User: The target is the excinuclease ATPase subunit from Gammaproteobacteria, possibly just one domain of it.

Target sequence: MNKLSLATAAALLAASAMQPALARDDKHLLPIQDVLDSADAQGKLGDDVKLHFSTQPQPAIAKTLGGDSSNAKTNAANKSDEEACRWAMLTALMKLQAKARTLGADAVVDIKSNYRNVPFESATEYECHAGAIMAGVSLRATYAKLK

Starting antibody Fv: VH: DVQLQESGPSLVKPSQTLSLTCSVTGDSLSADILSWIRKFPGNRLEYMGYVELTGEKYYNPSLKSRISITRDTSKNQYYLDLNSVTTEDTATYYCANLFDAYWGQGTLVTVSA VL: DIVLTQSPATLSVTPGNSVSLSCRASQSVGDALHWYQQKSHESPRLLIKAANERASGIPSRFSGSGSGTDFTLSINSVETEDFGMYFCQQLQTSGLTFGGGTKLEIK

Computed backbone of the complex, before any changes:
């Protein structure tokens, strides 16, 4: 009885251990300000399009010009997860500013993380997901003209 | 969907500069990271390098004295320049986003006197 | 640079049979390894990402296994459309090197 039970349990555990492992996809909540203050951001984020994150005080809005998503990935090779995430966030913000310019917007407002359509709203942090190959940031925001 | 298409000369003389353009179209404003890859006769693939939207670059050390990868964000185009080519640079050249697995169709460049 | 060695260089198979293709790395790449298929006159097609995840739209007869230095692409019940070149690619370093390829051909 006990020998058969142990052998059966061991065989079942061994079969479970043979299942394919999922690729690493570590969630990080990281400071927005570390991206904005980084040396890498120098000269890449313009002052012509203001960035306002969700739950921060929002500016007076004259007109909204629509919502959007910004998804960005970066090469994670030879980088810490934090470093790769800062590059991915910088890229996502640069894409929002570029689109805002084409629409004639002077601000991107209500910026929030939106990984797999699950919003994360924070005045101070963004959500990044990092693996061995790449790190990614997903944002959602609204383009606006300010008063 | 993102679409990538290579363009440029199909024939280049030895000692000249090989210059190719990758045009990015689709529902993205620009590619996040763009790589150049080449396939030699005999089916060997060589990774040449990348540029990210931020300007961050990597060049294969075997090519770094001869290669330049640049971009023009206003045109959503990426460029490969390979200096001082020889017949050994004859290959099919691809641009690709290897992280989202988008590849261009490839363009054959022959280096011949 | 990380060198990826693929074997065999050529693999002849009768459709309906199963095969395994090998990729060995000169140093550990963890699970940072992709498998590509390339048919004549086509661009490479991603089959397996991160050692063992099928890419979107890839048939279940394709599977990947391994980690570190030894990797296998398995094709169960090879179909006539599966003949062509197969490449592994490491993404652990910025070099993003490719293996030399395995040609899968009809026996």
């Amino acid at each position: 009885m006990n020998k058969l039970s142990l052998a059966t349990a061991a065989a079942l555990l061994a079969a479970s251990a043979m299942q394919p492992a999922l690729a690493r996809d570590d969630k990080h909540l990281l400071p927005i300000q570390d991206v904005l203050d980084s040396a890498d951001a120098q000269g890449k984020l313009g002052d012509d399009v203001k960035l306002h994150f969700s739950t921060q005080p929002q500016p007076a809005i004259a007109k909204t010009l629509g919502g959007d998503s910004s998804n960005a990935k970066t090469n994670a090779a030879n980088k810490s997860d934090e470093e790769a995430c800062r590059w991915a966030m910088l890229t996502a913000l640069m894409k929002l500013q570029a689109k805002a310019r084409t629409l004639g917007a002077d601000a991107v407002v209500d910026i929030k993380s939106n990984y797999r359509n699950v919003p994360f709203e924070s005045a101070t942090e963004y959500e990044c997901h990092a693996g061995a190959i790449m790190a990614g940031v997903s944002l959602r925001a609204t383009y606006a003209k300010l008063k | 969907d993102v679409q990538l298409q290579e363009s440029g000369p199909s024939l280049v003389k030895p000692s000249q500069t090989l210059s190719l353009t990758c045009s990015v179209t689709g529902d993205s404003l620009s590619a996040d990271i763009l790589s150049w890859i080449r396939k030699f006769p005999g089916n060997r693939l060589e990774y040449m390098g990348y540029v990210e939207l931020t300007g961050e670059k990597y060049y294969n050390p075997s090519l770094k004295s001869r290669i330049s990868i640049t971009r023009d964000t206003s045109k959503n185009q990426y460029y490969l320049d390979l200096n001082s080519v020889t017949t050994e640079d004859t290959a099919t050249y691809y641009c690709a986003n290897l992280f989202d697995a988008y590849w261009g169709q490839g363009t054959l460049v022959t280096v011949s006197a | 640079d990380i060198v990826l060695t693929q074997s065999p260089a050529t693999l002849s198979v009768t459709p309906g049979n199963s095969v395994s293709l090998s990729c060995r790395a000169s140093q550990s790449v963890g699970d940072a390894l992709h498998w590509y298929q390339q048919k004549s006159h086509e661009s490479p097609r991603l089959l397996i990402k991160a050692a063992n995840e099928r890419a979107s739209g890839i048939p279940s007869r394709f599977s990947g296994s391994g980690s570190g230095t030894d990797f296998t692409l398995s094709i169960n019940s090879v179909e006539t459309e599966d003949f062509g070149m197969y490449f592994c690619q490491q993404l652990q370093t910025s070099g993003l090197t490719f293996g030399g390829g395995t040609k899968l051909e009809i026996k």

Advisor: Every structure and binding outcome here is a prediction, and nothing is measured.

User: Numbering each chain sequentially, what does E56L do in CDR-H2 of the heavy chain (HC)?

Advisor: The modelled interaction gets stronger, and this mutant becomes the working design. Both HC Glu56 and the new leucine rest against Trp87 in a target helix, and a nonpolar side chain probably suits that ring better than a charged one. Elsewhere, light chain (LC) Ala32 gains contact with target Ile133, while HC Tyr50 loses its hydrogen bond to target Asn75.

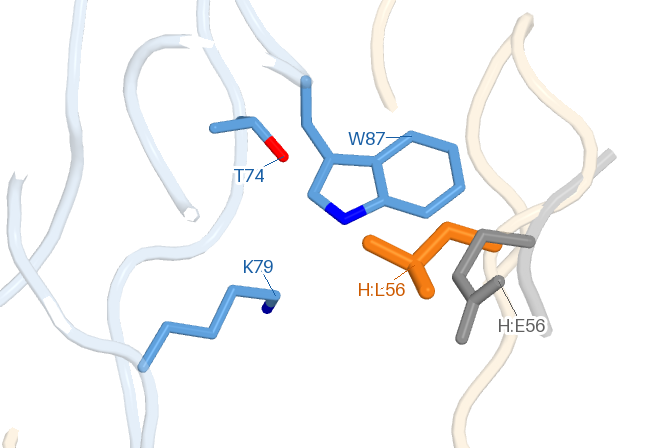
HC E56L, with the old side chain in gray, the new one in orange, and target Thr74, Lys79 and Trp87 in blue. Throughout, dashed lines are the polar contacts of just the one model drawn; some don't hold up in repeat predictions, and the text doesn't count them.

User: What about HC F99T, in CDR-H3?

Advisor: Predicted binding is about the same, so the working design stays. HC Phe99 lies against target Asn75, Ile133 and Met134, whereas threonine meets target Lys73. HC Ile33 picks up target Met134, and HC Asp100 loses its salt bridge to target Lys73. These gains and losses may cancel.

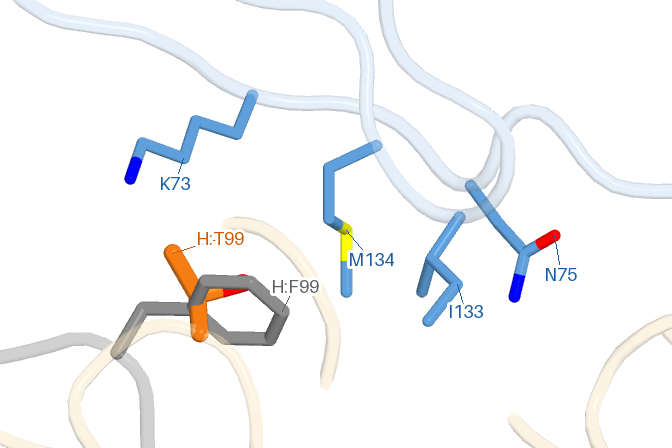
HC F99T beside target Lys73, Asn75, Ile133 and Met134.

User: How does HC L53A, in CDR-H2, fare?

Advisor: It is far inferior by the score and is dropped. HC Leu53 nestles against Thr91 and Lys95 on the target helix, while alanine only grazes target Thr91 and Met94. A lone methyl group is probably too short to cover the nonpolar parts of this surface.

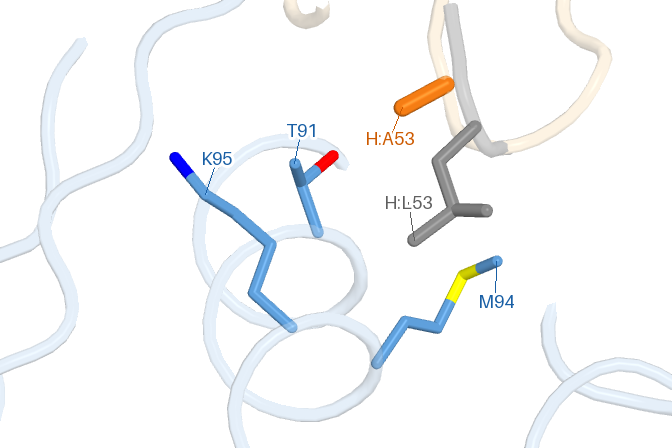
HC L53A with target Thr91, Met94 and Lys95.

User: What happens with HC T54N in CDR-H2 together with LC Q92R in CDR-L3?

Advisor: Predicted binding is stronger, and both replacements enter the working design. HC Thr54 sits against target Trp87, Leu90 and Thr91. Asparagine stays against Trp87 and adds hydrogen bonds to its backbone and to target Thr91, as suits an amide that can both donate and accept.

LC Gln92 only brushes target Ala77 and Ala132, and arginine makes similarly faint contact with target Ala77 and Asn78. The new hydrogen bonds are a plausible explanation, but this mutant cannot separate the two replacements.

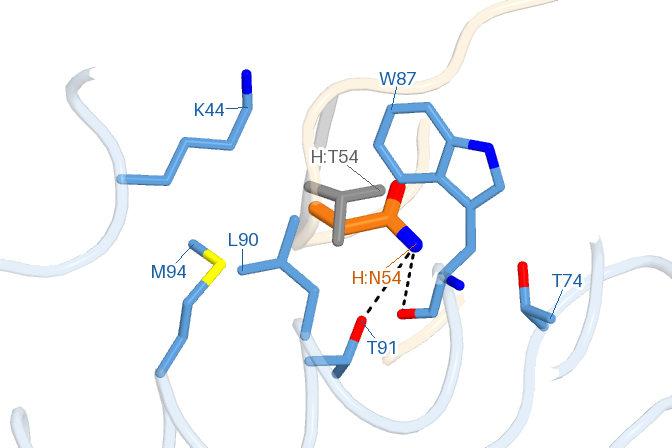
HC T54N among target Lys44, Thr74, Trp87, Leu90, Thr91 and Met94.

User: And HC Y50L, in CDR-H2?

Advisor: The modelled interaction is essentially unchanged, and tyrosine stays. In the current working design, HC Tyr50 again donates or accepts a hydrogen bond with Asn75 on a target strand, and leans against it. Leucine has no hydroxyl and hardly reaches that residue. The contacts do not explain why this loss is tolerated.

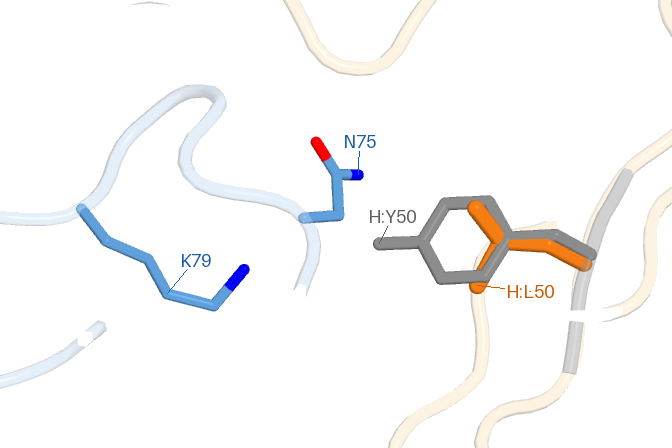
HC Y50L near target Asn75 and Lys79.

User: What does HC N54W do?

Advisor: Predicted binding is much weaker, so the working design keeps HC Asn54. Tryptophan still forms a hydrogen bond to target Thr91 and presses against target Lys44, Thr91 and Met94, but gives up asparagine's contact with target Trp87, including the backbone hydrogen bond.

Nearby, HC Glu52 gains a salt bridge to target Lys79 but loses its packing against target Thr74 and its hydrogen bond to the target Asn75 backbone. HC Tyr50 also stops leaning on that asparagine. The bulky ring may unsettle the loop's fit.

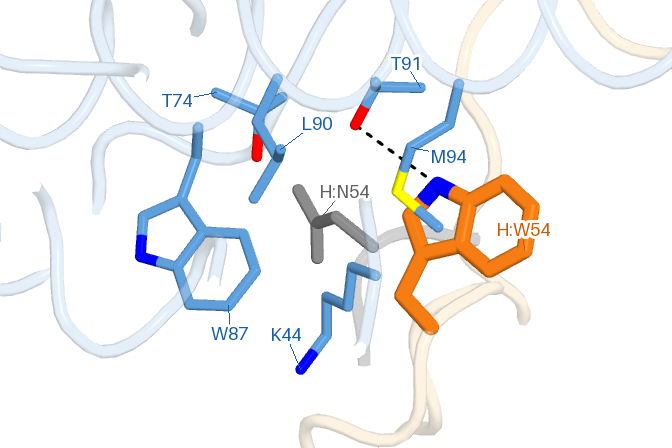
HC N54W with target Lys44, Thr74, Trp87, Leu90, Thr91 and Met94.

User: How about HC L56A combined with LC E53L, in CDR-L2?

Advisor: This mutant is far inferior by the score, and neither replacement is kept. Alanine loses the contact between HC Leu56 and target Trp87, and HC Glu52 loses its hydrogen bond to the target Asn75 backbone. LC Glu53 has no consistent partner at this stage, and leucine there just skims target Ala23. Uncovering the tryptophan is a plausible cause, though the LC replacement may contribute.

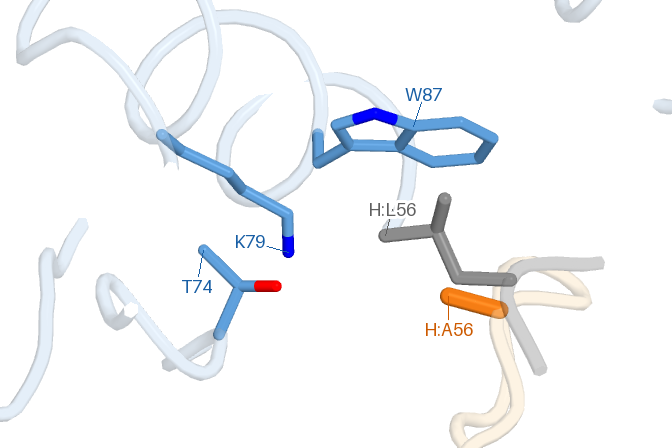
HC L56A beside target Thr74, Lys79 and Trp87.

User: What comes of HC N54L?

Advisor: The modelled interaction gets much weaker, and HC Asn54 stays. Leucine contacts target Lys44, Trp87, Leu90, Thr91 and Met94, and its backbone forms a hydrogen bond to that lysine. HC Glu52 also gains a salt bridge to target Lys79.

However, leucine's side chain cannot reproduce asparagine's hydrogen bonds to target Thr91 and the Trp87 backbone. Since leucine and asparagine are similar in size, well-placed polar groups seem to matter more here than broad nonpolar contact.

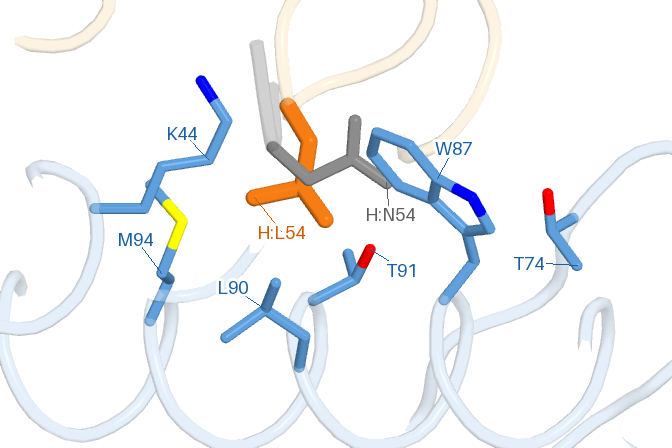
HC N54L amid target Lys44, Thr74, Trp87, Leu90, Thr91 and Met94.

User: What is the effect of LC L96F, in CDR-L3?

Advisor: It is superior by the score and joins the working design. LC Leu96 makes no lasting contact, whereas phenylalanine reaches target Asn75 and Ala77, where a strand gives way to a loop. The larger ring probably fills space that leucine leaves open.

Hydrogen bonds also appear from HC Glu52 to target Asn75 and from HC Asn54 to target Thr74. LC Ala32 trades target Ile133 for Ala132, while HC Ile33 and HC Tyr50 lose their packing against target Thr74 and Asn75, respectively.

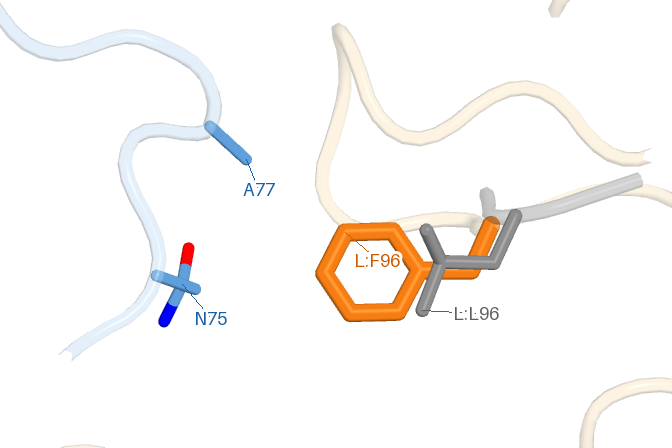
LC L96F with target Asn75 and Ala77.

User: And LC L91D, in the same loop?

Advisor: Predicted binding is far weaker, so the replacement is discarded. LC Leu91 rests on Ile133 in a target loop, which aspartate scarcely contacts. The binder shifts its pose, bringing HC Leu29 against target Lys95 and Ala98. The hydrogen bonds from HC Glu52 to target Asn75 and from HC Asn54 to target Thr74 disappear, and HC Phe99 leaves target Asn75. A charge facing isoleucine is probably unfavorable enough to disturb the wider interface.

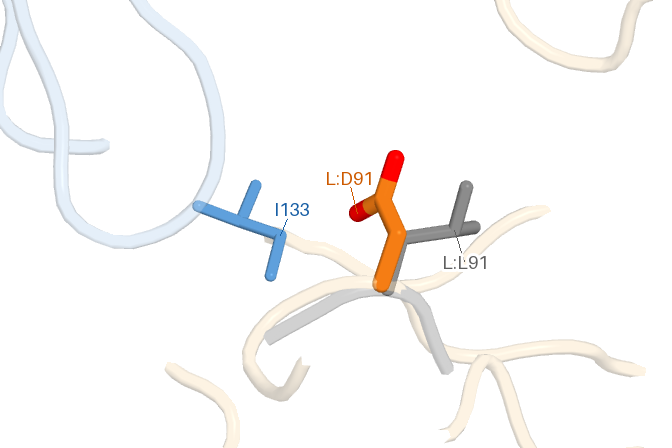
LC L91D near target Ile133, with the old binder laid onto the new pose.

User: What does LC E53Y give?

Advisor: The mutant is about level by the score, and glutamate stays. In this working design, LC Glu53 lies along target loop residues Leu22 and Ala23, with a hydrogen bond to the latter's backbone. Tyrosine only grazes target Ala21 and Leu22. Why that costs so little is unclear from the contacts.

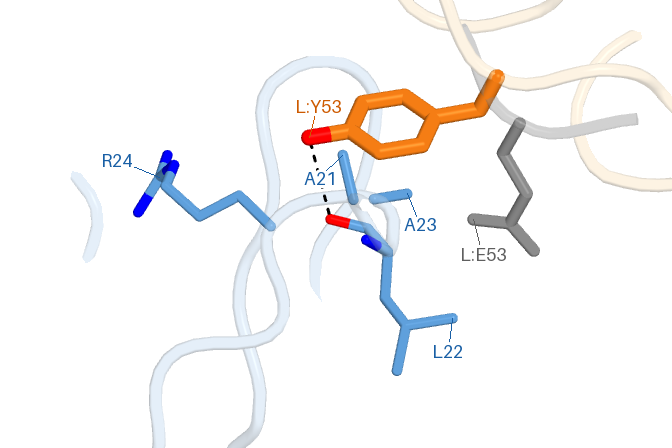
LC E53Y alongside target Ala21, Leu22, Ala23 and Arg24.

User: How does LC D31L, in CDR-L1, compare?

Advisor: Predicted binding hardly changes, so the working design stands. LC Asp31 brushes target Ala132, and leucine touches target Leu22 and Ala132 just as lightly, while LC Asn52 loses contact with target Ala21. The position may be too peripheral for a nonpolar side chain to become usefully buried.

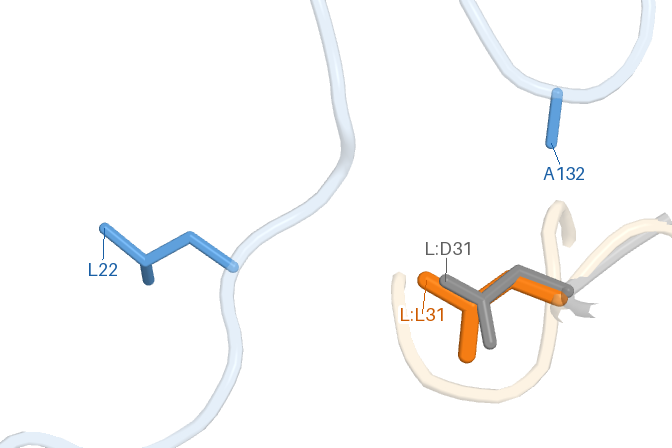
LC D31L near target Leu22 and Ala132.

User: What about LC E53R?

Advisor: The modelled interaction gets weaker, and LC Glu53 is retained. Arginine gives up glutamate's contact with target Leu22 and its hydrogen bond to the target Ala23 backbone, only skimming that alanine. HC Glu52 loses its hydrogen bond to target Asn75, and LC Asn52 leaves target Ala21. Meanwhile, HC Tyr50 settles back against target Asn75, and LC Ala32 returns from target Ala132 to Ile133.

Tyrosine also lacks the backbone hydrogen bond and is tolerated, so the positive charge or these wider rearrangements are likelier causes.

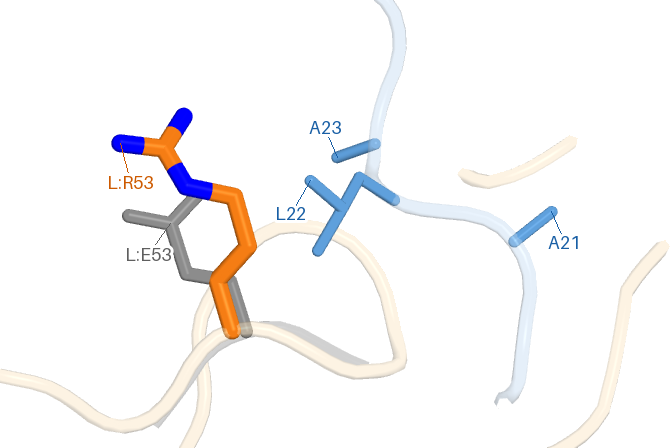
LC E53R with target Ala21, Leu22 and Ala23.

User: What happens with HC F99L?

Advisor: Predicted binding is stronger, and the working design takes the replacement. Like HC Phe99, leucine contacts target Thr74, Asn75 and Met134, but it exchanges target Ile133 for Lys73. Its branched side chain may fit these strands better than a flat ring. Threonine, in an earlier working design, also reaches the lysine but lacks the other contacts, which may be why it brings no gain.

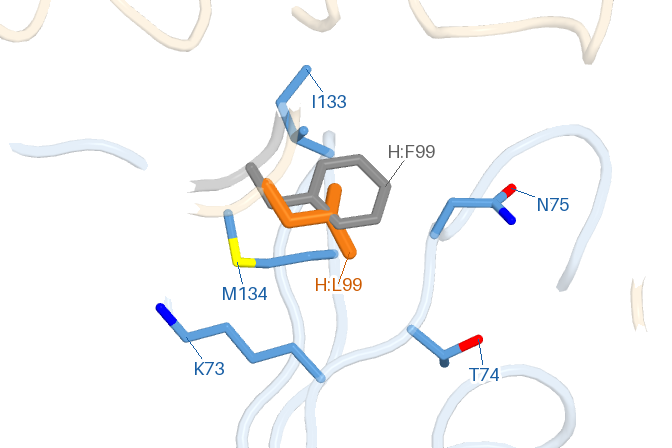
HC F99L among target Lys73, Thr74, Asn75, Ile133 and Met134.

User: Which design is best overall?

Advisor: It is the working design carrying HC T54N, E56L and F99L with LC Q92R and L96F. It is far superior to the start by the score, and its interface is predicted with confidence.

Final sequence: VH: DVQLQESGPSLVKPSQTLSLTCSVTGDSLSADILSWIRKFPGNRLEYMGYVELNGLKYYNPSLKSRISITRDTSKNQYYLDLNSVTTEDTATYYCANLLDAYWGQGTLVTVSA VL: DIVLTQSPATLSVTPGNSVSLSCRASQSVGDALHWYQQKSHESPRLLIKAANERASGIPSRFSGSGSGTDFTLSINSVETEDFGMYFCQQLRTSGFTFGGGTKLEIK

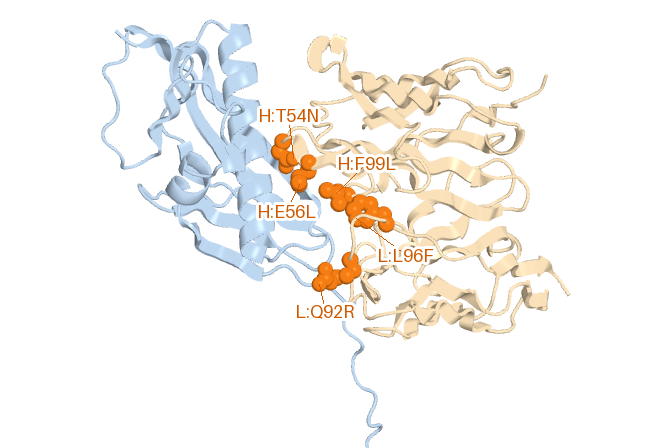
The whole final complex, with the target in pale blue, the binder in pale orange, and side chains that differ from the start as orange spheres.

User: What does this target want from a binder?

Advisor: Along the target helix, the predictions favor leucines at HC 53, against target Thr91 and Lys95, and at HC 56, against target Trp87. Between them they favor a compact polar residue, HC Asn54, with hydrogen bonds to target Thr74, Thr91 and the Trp87 backbone.

Over the strands and adjoining loops, they favor leucine at HC 99, an aromatic ring at LC 96 against target Asn75 and Ala77, and a nonpolar residue at LC 91 against target Ile133. The final model also has salt bridges from HC Asp32 to target Lys95 and from HC Asp100 to target Lys73, plus hydrogen bonds from HC Glu52 to target Thr74 and Asn75, though no mutant replaces those binder residues.

HC 50 and LC 31 tolerate leucine without benefit. The predictions argue against shrinking HC Leu53 and probably HC Leu56, placing tryptophan or leucine at HC 54, and introducing aspartate at LC 91 or arginine at LC 53.